Q: How can a small protein cover exposed hydrophobic side chains while also satisfying the charged and polar groups among them? That is the problem posed by this site on the alpha subunit of bacterial integration host factor. The binder is a helical minibinder of 69 residues.

The target sequence: MALTKTELTERLAERTMLDNKAAHEALENILEIMKVTLESGEDVMISGFGKFCVNEKKARKGRNPATGSSMTLPKRRVVTFKCAGKLRDRINGAEQC

The starting binder: ESPKARDFRESLARGTRGVRKIMRAAEESGVLTPRRREIFLNGLRALEKAKSIADVLQAYMKVFRDAMQ

Modelled complex:
């Protein structure tokens, strides 16, 4: 089961001693600033956590699977996540295999 | 004004309003200690010095990281 935004809000409220509404707004503000950054083409780096990288894929030819006709796939941007070394070490543990 | 400059200005405004709103909520709830007040004020000072959206994000996140301690 994945950690949800609701659960993150609850943990944030607990740790900051803010009510749930204030914590929710804080989380939403963080996410919105991240989205705007990525939309502008800039990476988001969170020290000790990782980096969300924006990469541009060039336009290319493809086929419409619904019609089979040729079409140009427009250039697009994708976001990839690169784990920080500190986080990777934490996830893998020095003594775990 | 370029779209990137507008995005920065809007993100800065969002971050600044966000810190002020949280500070007010803490005050109204009786949990705005002198230490937390300093954390929030430092966040606002960092936002004033921000030169990029990344700076805005870092400043905003630092406020919460420090407030959770």

How are its mutants judged?

A: Each is compared with the reference, the best design so far, from which it is made. All structures and binding effects here are inferred by computation, not observed in experiments.

Q: The first mutant has M to L at position 61, in binder helix 3, where methionine rests against target I30 and I46. Is it predicted to be a stronger or weaker binder than the reference?

A: Neither, it is about on par. Leucine keeps the I46 contact, and binder F64 now meets I30, which may make up for leucine's shorter reach. M61 stays.

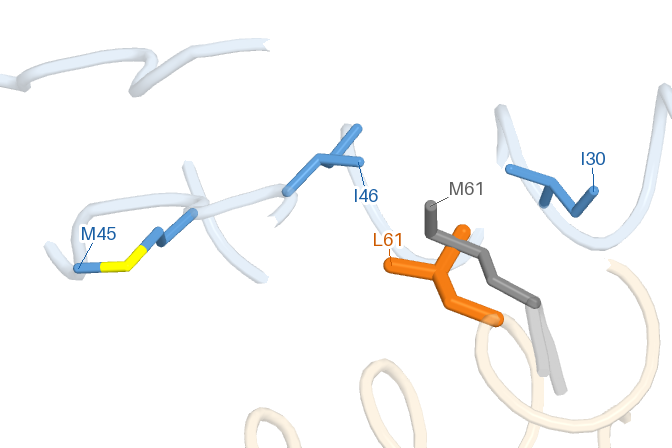
M to L at position 61, with the old side chain gray, the new one orange, and target I30, M45 and I46 blue. Only one of the repeated predictions is pictured each time, with dashes for its possible hydrogen bonds; the text counts only contacts that most of the models share.

Q: Near the end of that helix, M68 touches target L12 and R15. With M to L at position 68, is binding tighter or looser?

A: The mutant is expected to bind about as well. Leucine lies against target R15 and T16, apparently an even trade of one neighbour for another. The reference keeps M68.

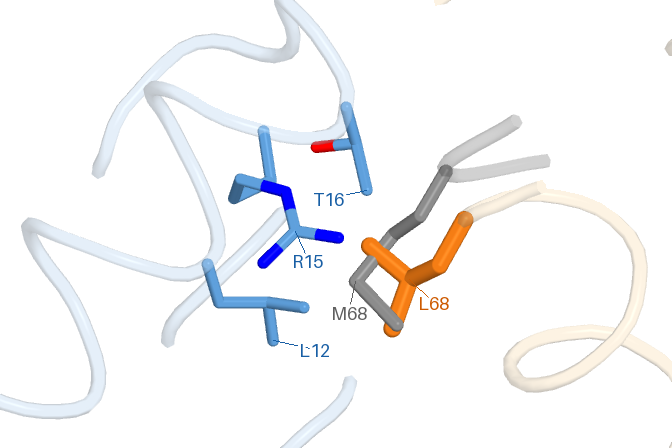
M to L at position 68, beside target L12, R15 and T16.

Q: L57, also in helix 3, sits against target I33 and M34. Is L to Y at position 57 a gain-of-affinity substitution?

A: No, it reduces predicted affinity. The tyrosine cannot be placed reliably, so its contacts are unknown. A large ring with a hydroxyl may fit this hydrophobic patch poorly. L57 stays.

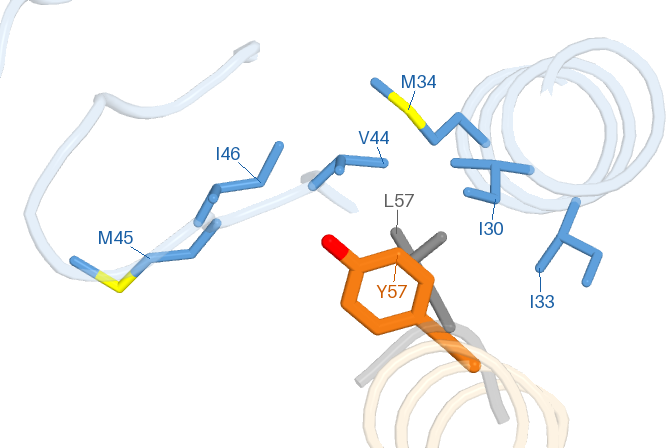
L to Y at position 57, with target I33, M34, V44 and their neighbours.

Q: In binder helix 1, D7 contacts target V36. True or false: D to Q at position 7 weakens binding.

A: False; computed binding barely shifts. Glutamine also touches V36 and adds no partner, which suggests that removing the charge is worth little by itself. The reference is unchanged.

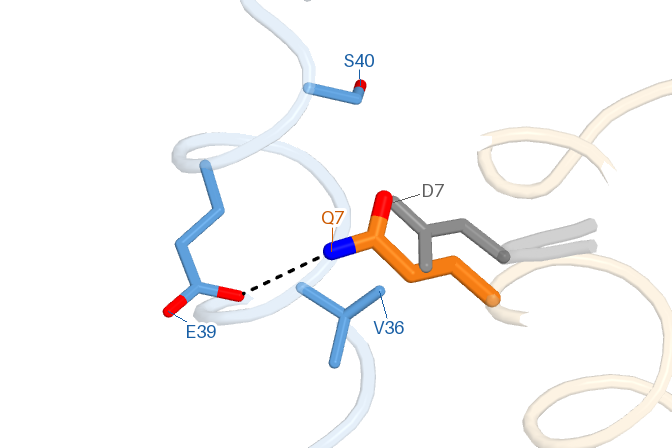
D to Q at position 7, near target V36, E39 and S40.

Q: Y60 in helix 3 lies across target A26, N29, I30 and I33, and hydrogen-bonds to N29. Rate Y to N at position 60: helps, hurts, or neutral?

A: Neutral, by prediction. Asparagine only grazes I30 and I33, while binder F64 gains target I30 and binder I22 loses target L18. The contacts do not explain why losing the ring costs so little. Y60 is retained.

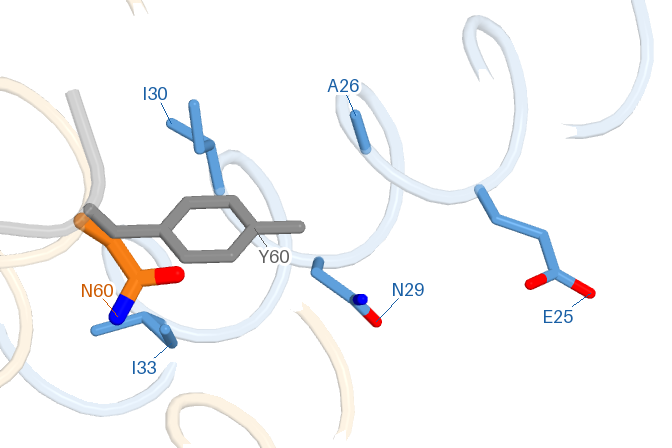
Y to N at position 60, with target A26, N29, I30 and I33.

Q: Early in helix 3, I53 leans on target T37. Does I to V at position 53 give a stronger or weaker binder?

A: Neither, it is modelled as level with the reference. Valine still reaches T37, so the extra carbon seems dispensable in this background. I53 stays.

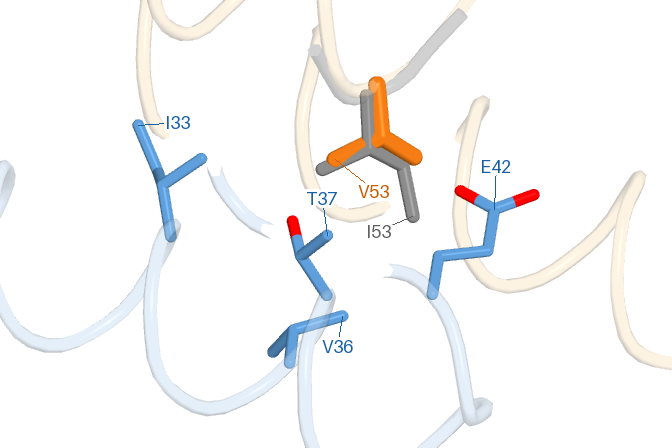
I to V at position 53, near target V36 and T37.

Q: Binder I22, in helix 1, touches target L18 and A26. Does the mutant with I to V at position 22 hold the target more tightly or more loosely?

A: It is predicted to hold about as well. Valine keeps L18 and gives up A26, which may be a minor contact. The substitution is not carried forward.

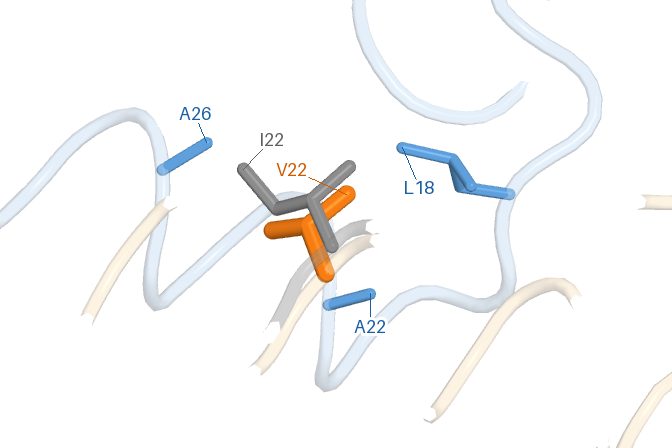
I to V at position 22, beside target L18, A22 and A26.

Q: Back to binder D7 and its contact with target V36. Does D to M at position 7 raise affinity?

A: Yes, predicted affinity improves. Methionine spans target V36, E39 and S40. Since glutamine also removes the charge without benefit, the likely cause is the wider packing of a flexible, nonpolar chain. M7 enters the reference.

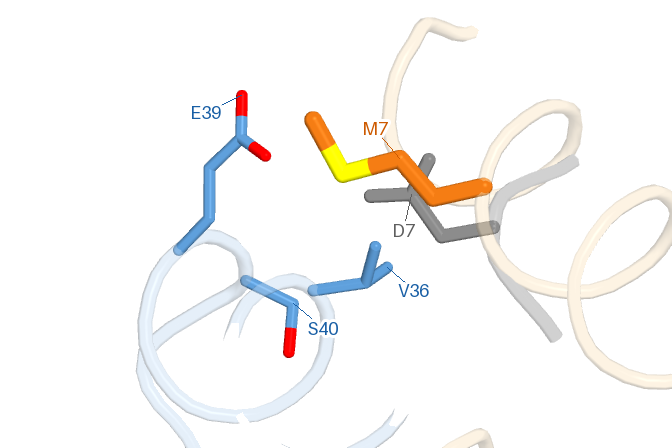
D to M at position 7, with target V36, E39 and S40.

Q: A67 in helix 3 has no consistent contact with the target. True or false: A to L at position 67 makes a weaker binder.

A: False, it is computed to be stronger. Leucine reaches target T16, probably bridging a gap that alanine is too short to cross. Nearby, binder R36 gains a contact with target M17 as binder V31 loses one. L67 is carried forward.

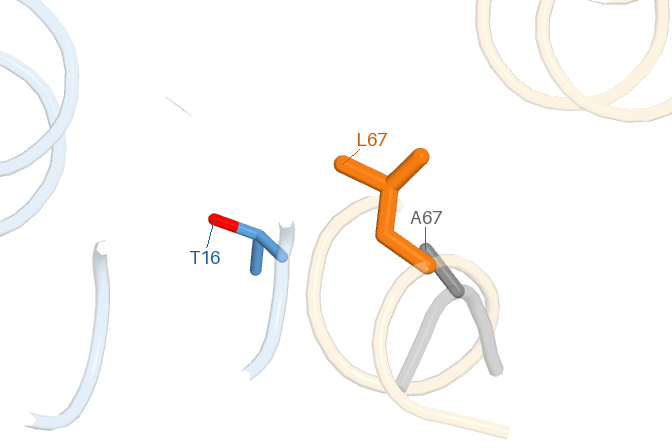
A to L at position 67, next to target T16.

Q: Binder K21, in helix 1, lies against target E25 and forms a salt bridge with it. Does K to N at position 21 help, hurt, or do neither?

A: The predicted effect is neutral. Asparagine touches E25 and hydrogen-bonds to it, perhaps standing in for the charge pair, while binder R36 loses its contact with target M17. The lysine stays.

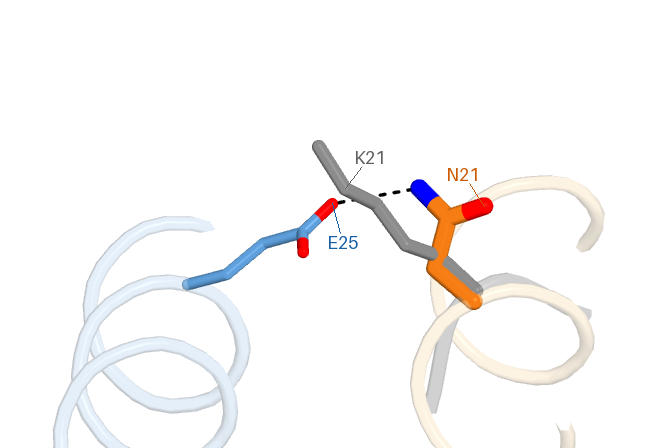
K to N at position 21, beside target E25.

Q: In the current reference, binder I53 touches both target V36 and T37. Is the mutant with I to H at position 53 stronger or weaker?

A: Neither, its expected binding is similar. Histidine keeps both contacts and adds target S40 and E42, and binder R14 gains a backbone hydrogen bond to target N29. Binder K4 loses S40, however, so the changes may offset each other. I53 remains.

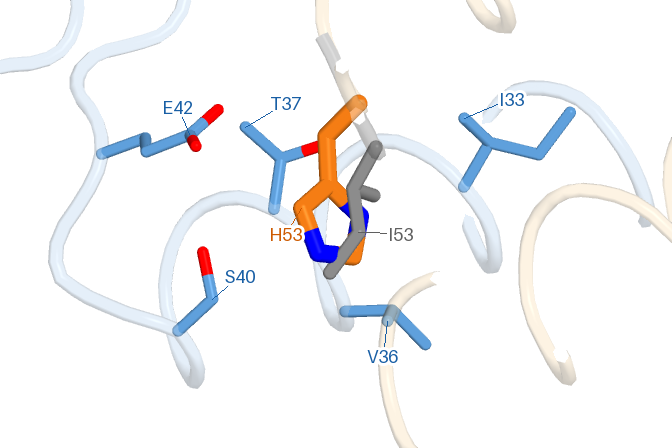
I to H at position 53, with target V36, T37, S40 and E42.

Q: F64 in helix 3 rests on target A26. Does F to V at position 64 tighten or loosen binding?

A: It tightens it, according to the prediction. Valine meets target L12 and I30 instead, and binder M68 also gains L12, although binder R36 loses target M17. The compact branched chain may settle among these aliphatic residues better than a ring can. V64 joins the reference.

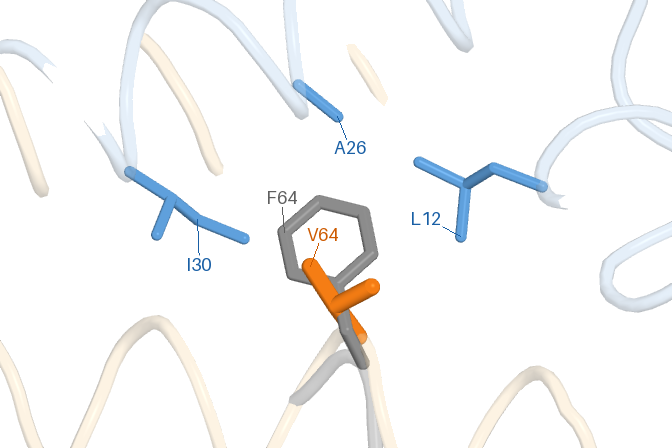
F to V at position 64, among target L12, A26 and I30.

Q: R14 in helix 1 lies along target N29 and E32, hydrogen-bonding to N29 through both side chain and backbone. Is R to V at position 14 a gain-of-affinity substitution?

A: No, predicted affinity falls sharply. Valine touches only target I33, and the bonds to N29 are gone. Binder K4 also loses target S40, binder I53 loses target V36, and binder A54 loses its backbone hydrogen bond to target E42. The long, polar arginine probably helps seat the whole binder, and it stays.

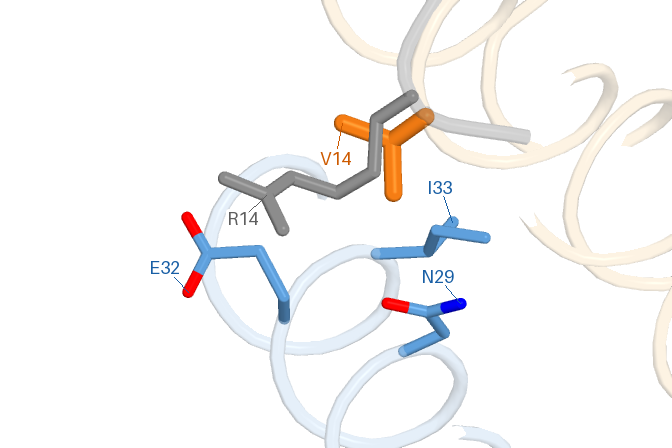
R to V at position 14, near target N29, E32 and I33.

Q: Binder L67 now contacts target T16. True or false: L to F at position 67 weakens binding.

A: False; modelled binding hardly moves. Phenylalanine touches T16 too, and binder M68 joins it there, while binder I22 loses target L18. Once T16 is reached, more bulk seems to add little. L67 stays.

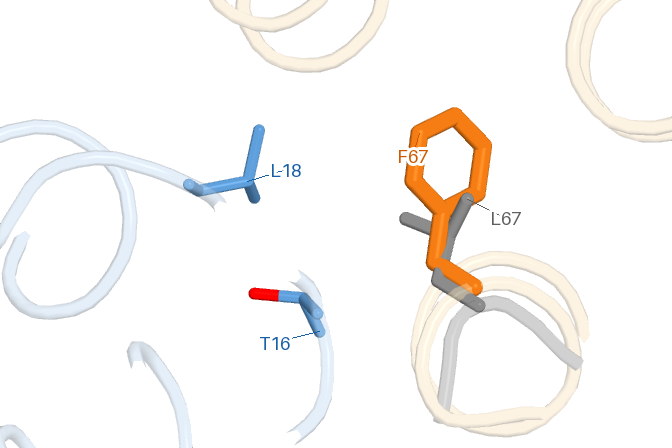
L to F at position 67, beside target T16 and L18.

Q: With binder I53 against target V36 and T37, how does I to V at position 53 rate in this reference: helpful, harmful, or neutral?

A: It is predicted to hurt. Valine keeps T37 but not V36, and binder K4 loses target S40. In the starting design, where this substitution is neutral, isoleucine has no V36 contact to lose, which may explain the difference. I53 is kept.

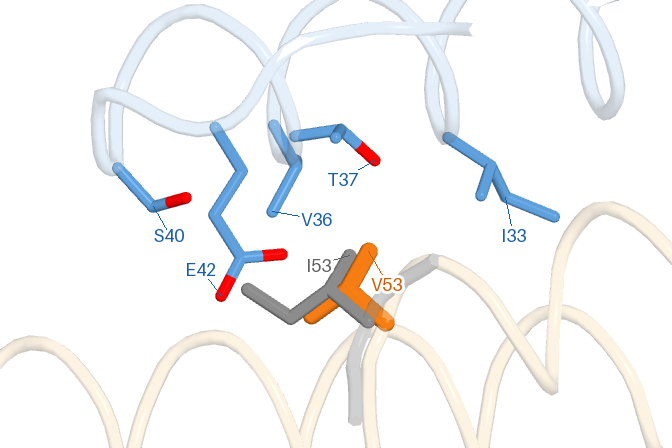
I to V at position 53, with target V36, T37 and S40.

Q: Binder I22 at this point touches only target L18. Does I to M at position 22 make a stronger or weaker binder?

A: A stronger one, by prediction. Methionine has the same partner, L18, so the contacts alone do not account for the gain. Its unbranched chain may simply fit more comfortably. M22 becomes part of the reference.

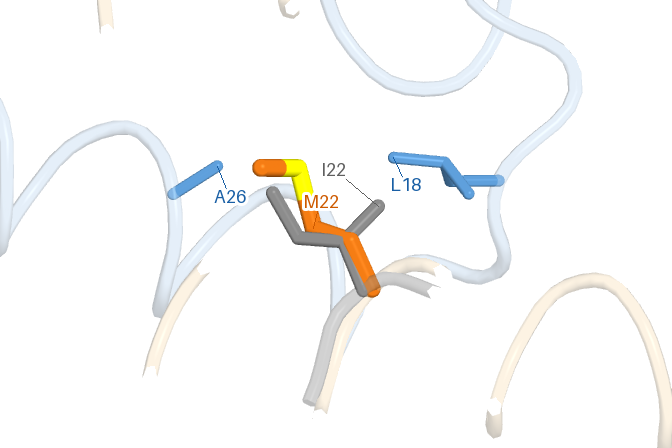
I to M at position 22, near target L18 and A26.

Q: Binder Y60 now covers target A26, N29 and I30, still hydrogen-bonded to N29. With Y to S at position 60, is binding tighter or looser?

A: It is computed to be looser. Serine only brushes target I30 and I33. Binder M22 picks up A26, but binder K4 loses its packing against target S40 and E42, and binder I53 loses target V36. Losing the ring may not be the whole reason, since asparagine is tolerated in the starting design; serine's smaller size or the changed background could matter. Y60 stays.

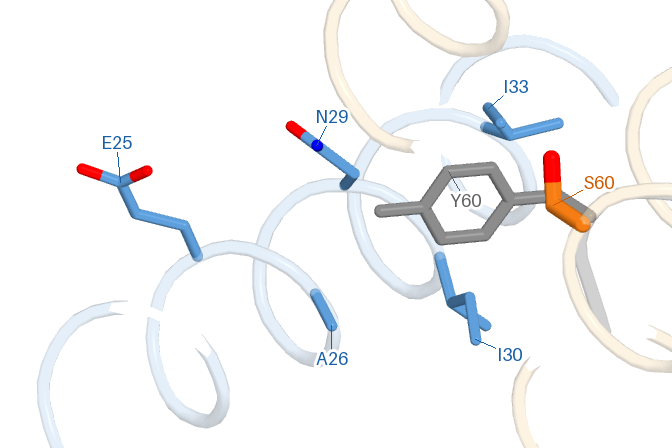
Y to S at position 60, with target A26, N29, I30 and I33.

Q: Binder K21 still forms its salt bridge with target E25. Does K to V at position 21 increase affinity?

A: No, expected affinity is essentially unchanged. Valine scarcely reaches E25. With asparagine also neutral here, the pairing seems to contribute little, perhaps because water competes for both charges. The reference keeps its lysine.

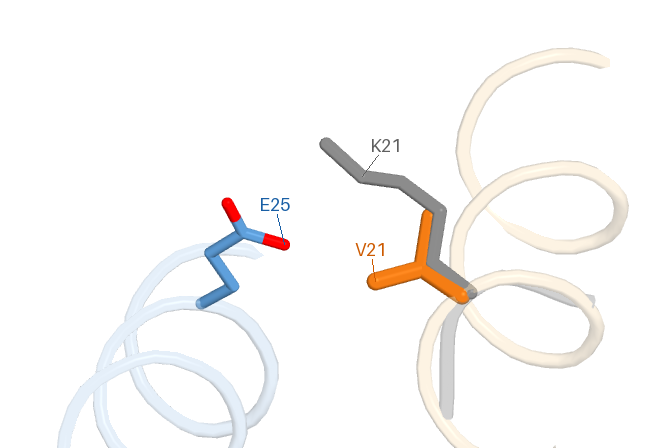
K to V at position 21, next to target E25.

Q: Q58 in helix 3 hydrogen-bonds to the backbone of target M45, in a strand. True or false: Q to W at position 58 gives a weaker binder.

A: True, predicted binding weakens. Tryptophan finds no lasting contact, and the backbone bond from binder A54 to target E42 also disappears. The bulky ring probably cannot reproduce the amide's bond to the strand. Q58 stays.

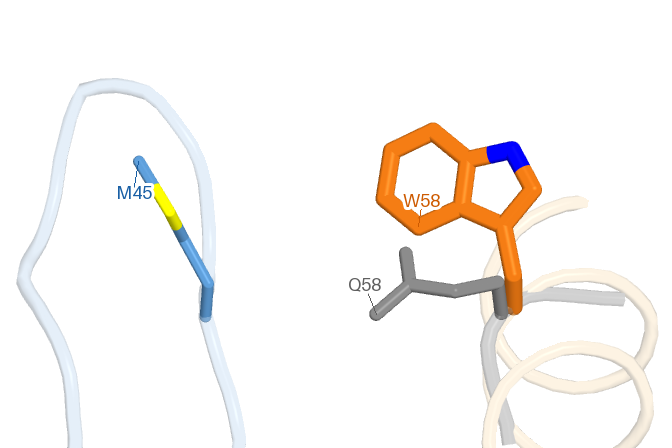
Q to W at position 58, beside target M45.

Q: Which design is best overall?

A: The one combining D to M at position 7, I to M at position 22, F to V at position 64 and A to L at position 67. It is predicted to bind far better than the start, and its interface is modelled with confidence.

Its sequence: ESPKARMFRESLARGTRGVRKMMRAAEESGVLTPRRREIFLNGLRALEKAKSIADVLQAYMKVVRDLMQ

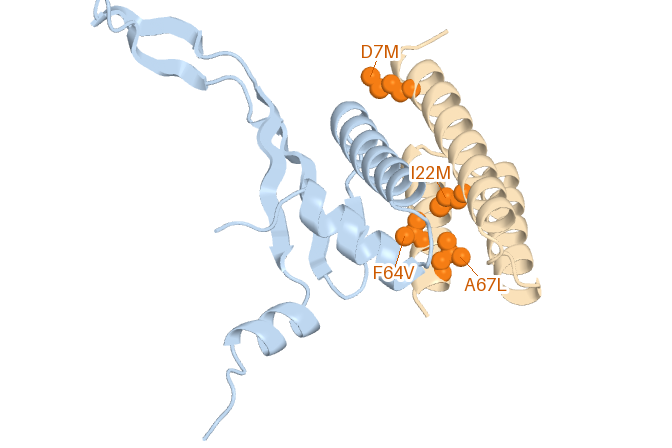
The final complex, with the target pale blue, the binder pale orange, and side chains that differ from the start as orange spheres.

Q: What does this target want from a binder?

A: The predictions favor well-fitted nonpolar side chains, held in place by polar anchors. The anchors are binder R14, bonded to target N29, and binder Q58, bonded to the backbone of target M45.

Along helix 3, they favor isoleucine at 53 against target V36 and T37, leucine at 57 against target I33, M34 and V44, compact valine at 64 against target I30, and a residue at 67 large enough to reach target T16. Tyrosine is the safer choice at 60, though the evidence is mixed. In helix 1, flexible methionine suits both position 7, across target V36, E39 and S40, and position 22, against target L18. Binder position 21 is permissive, and 61 and 68 each accept leucine in the starting design.

The predictions argue most strongly against valine in place of arginine at 14. They also disfavor tyrosine at 57, tryptophan at 58 and, in the improved backgrounds, shrinking position 53 to valine or position 60 to serine.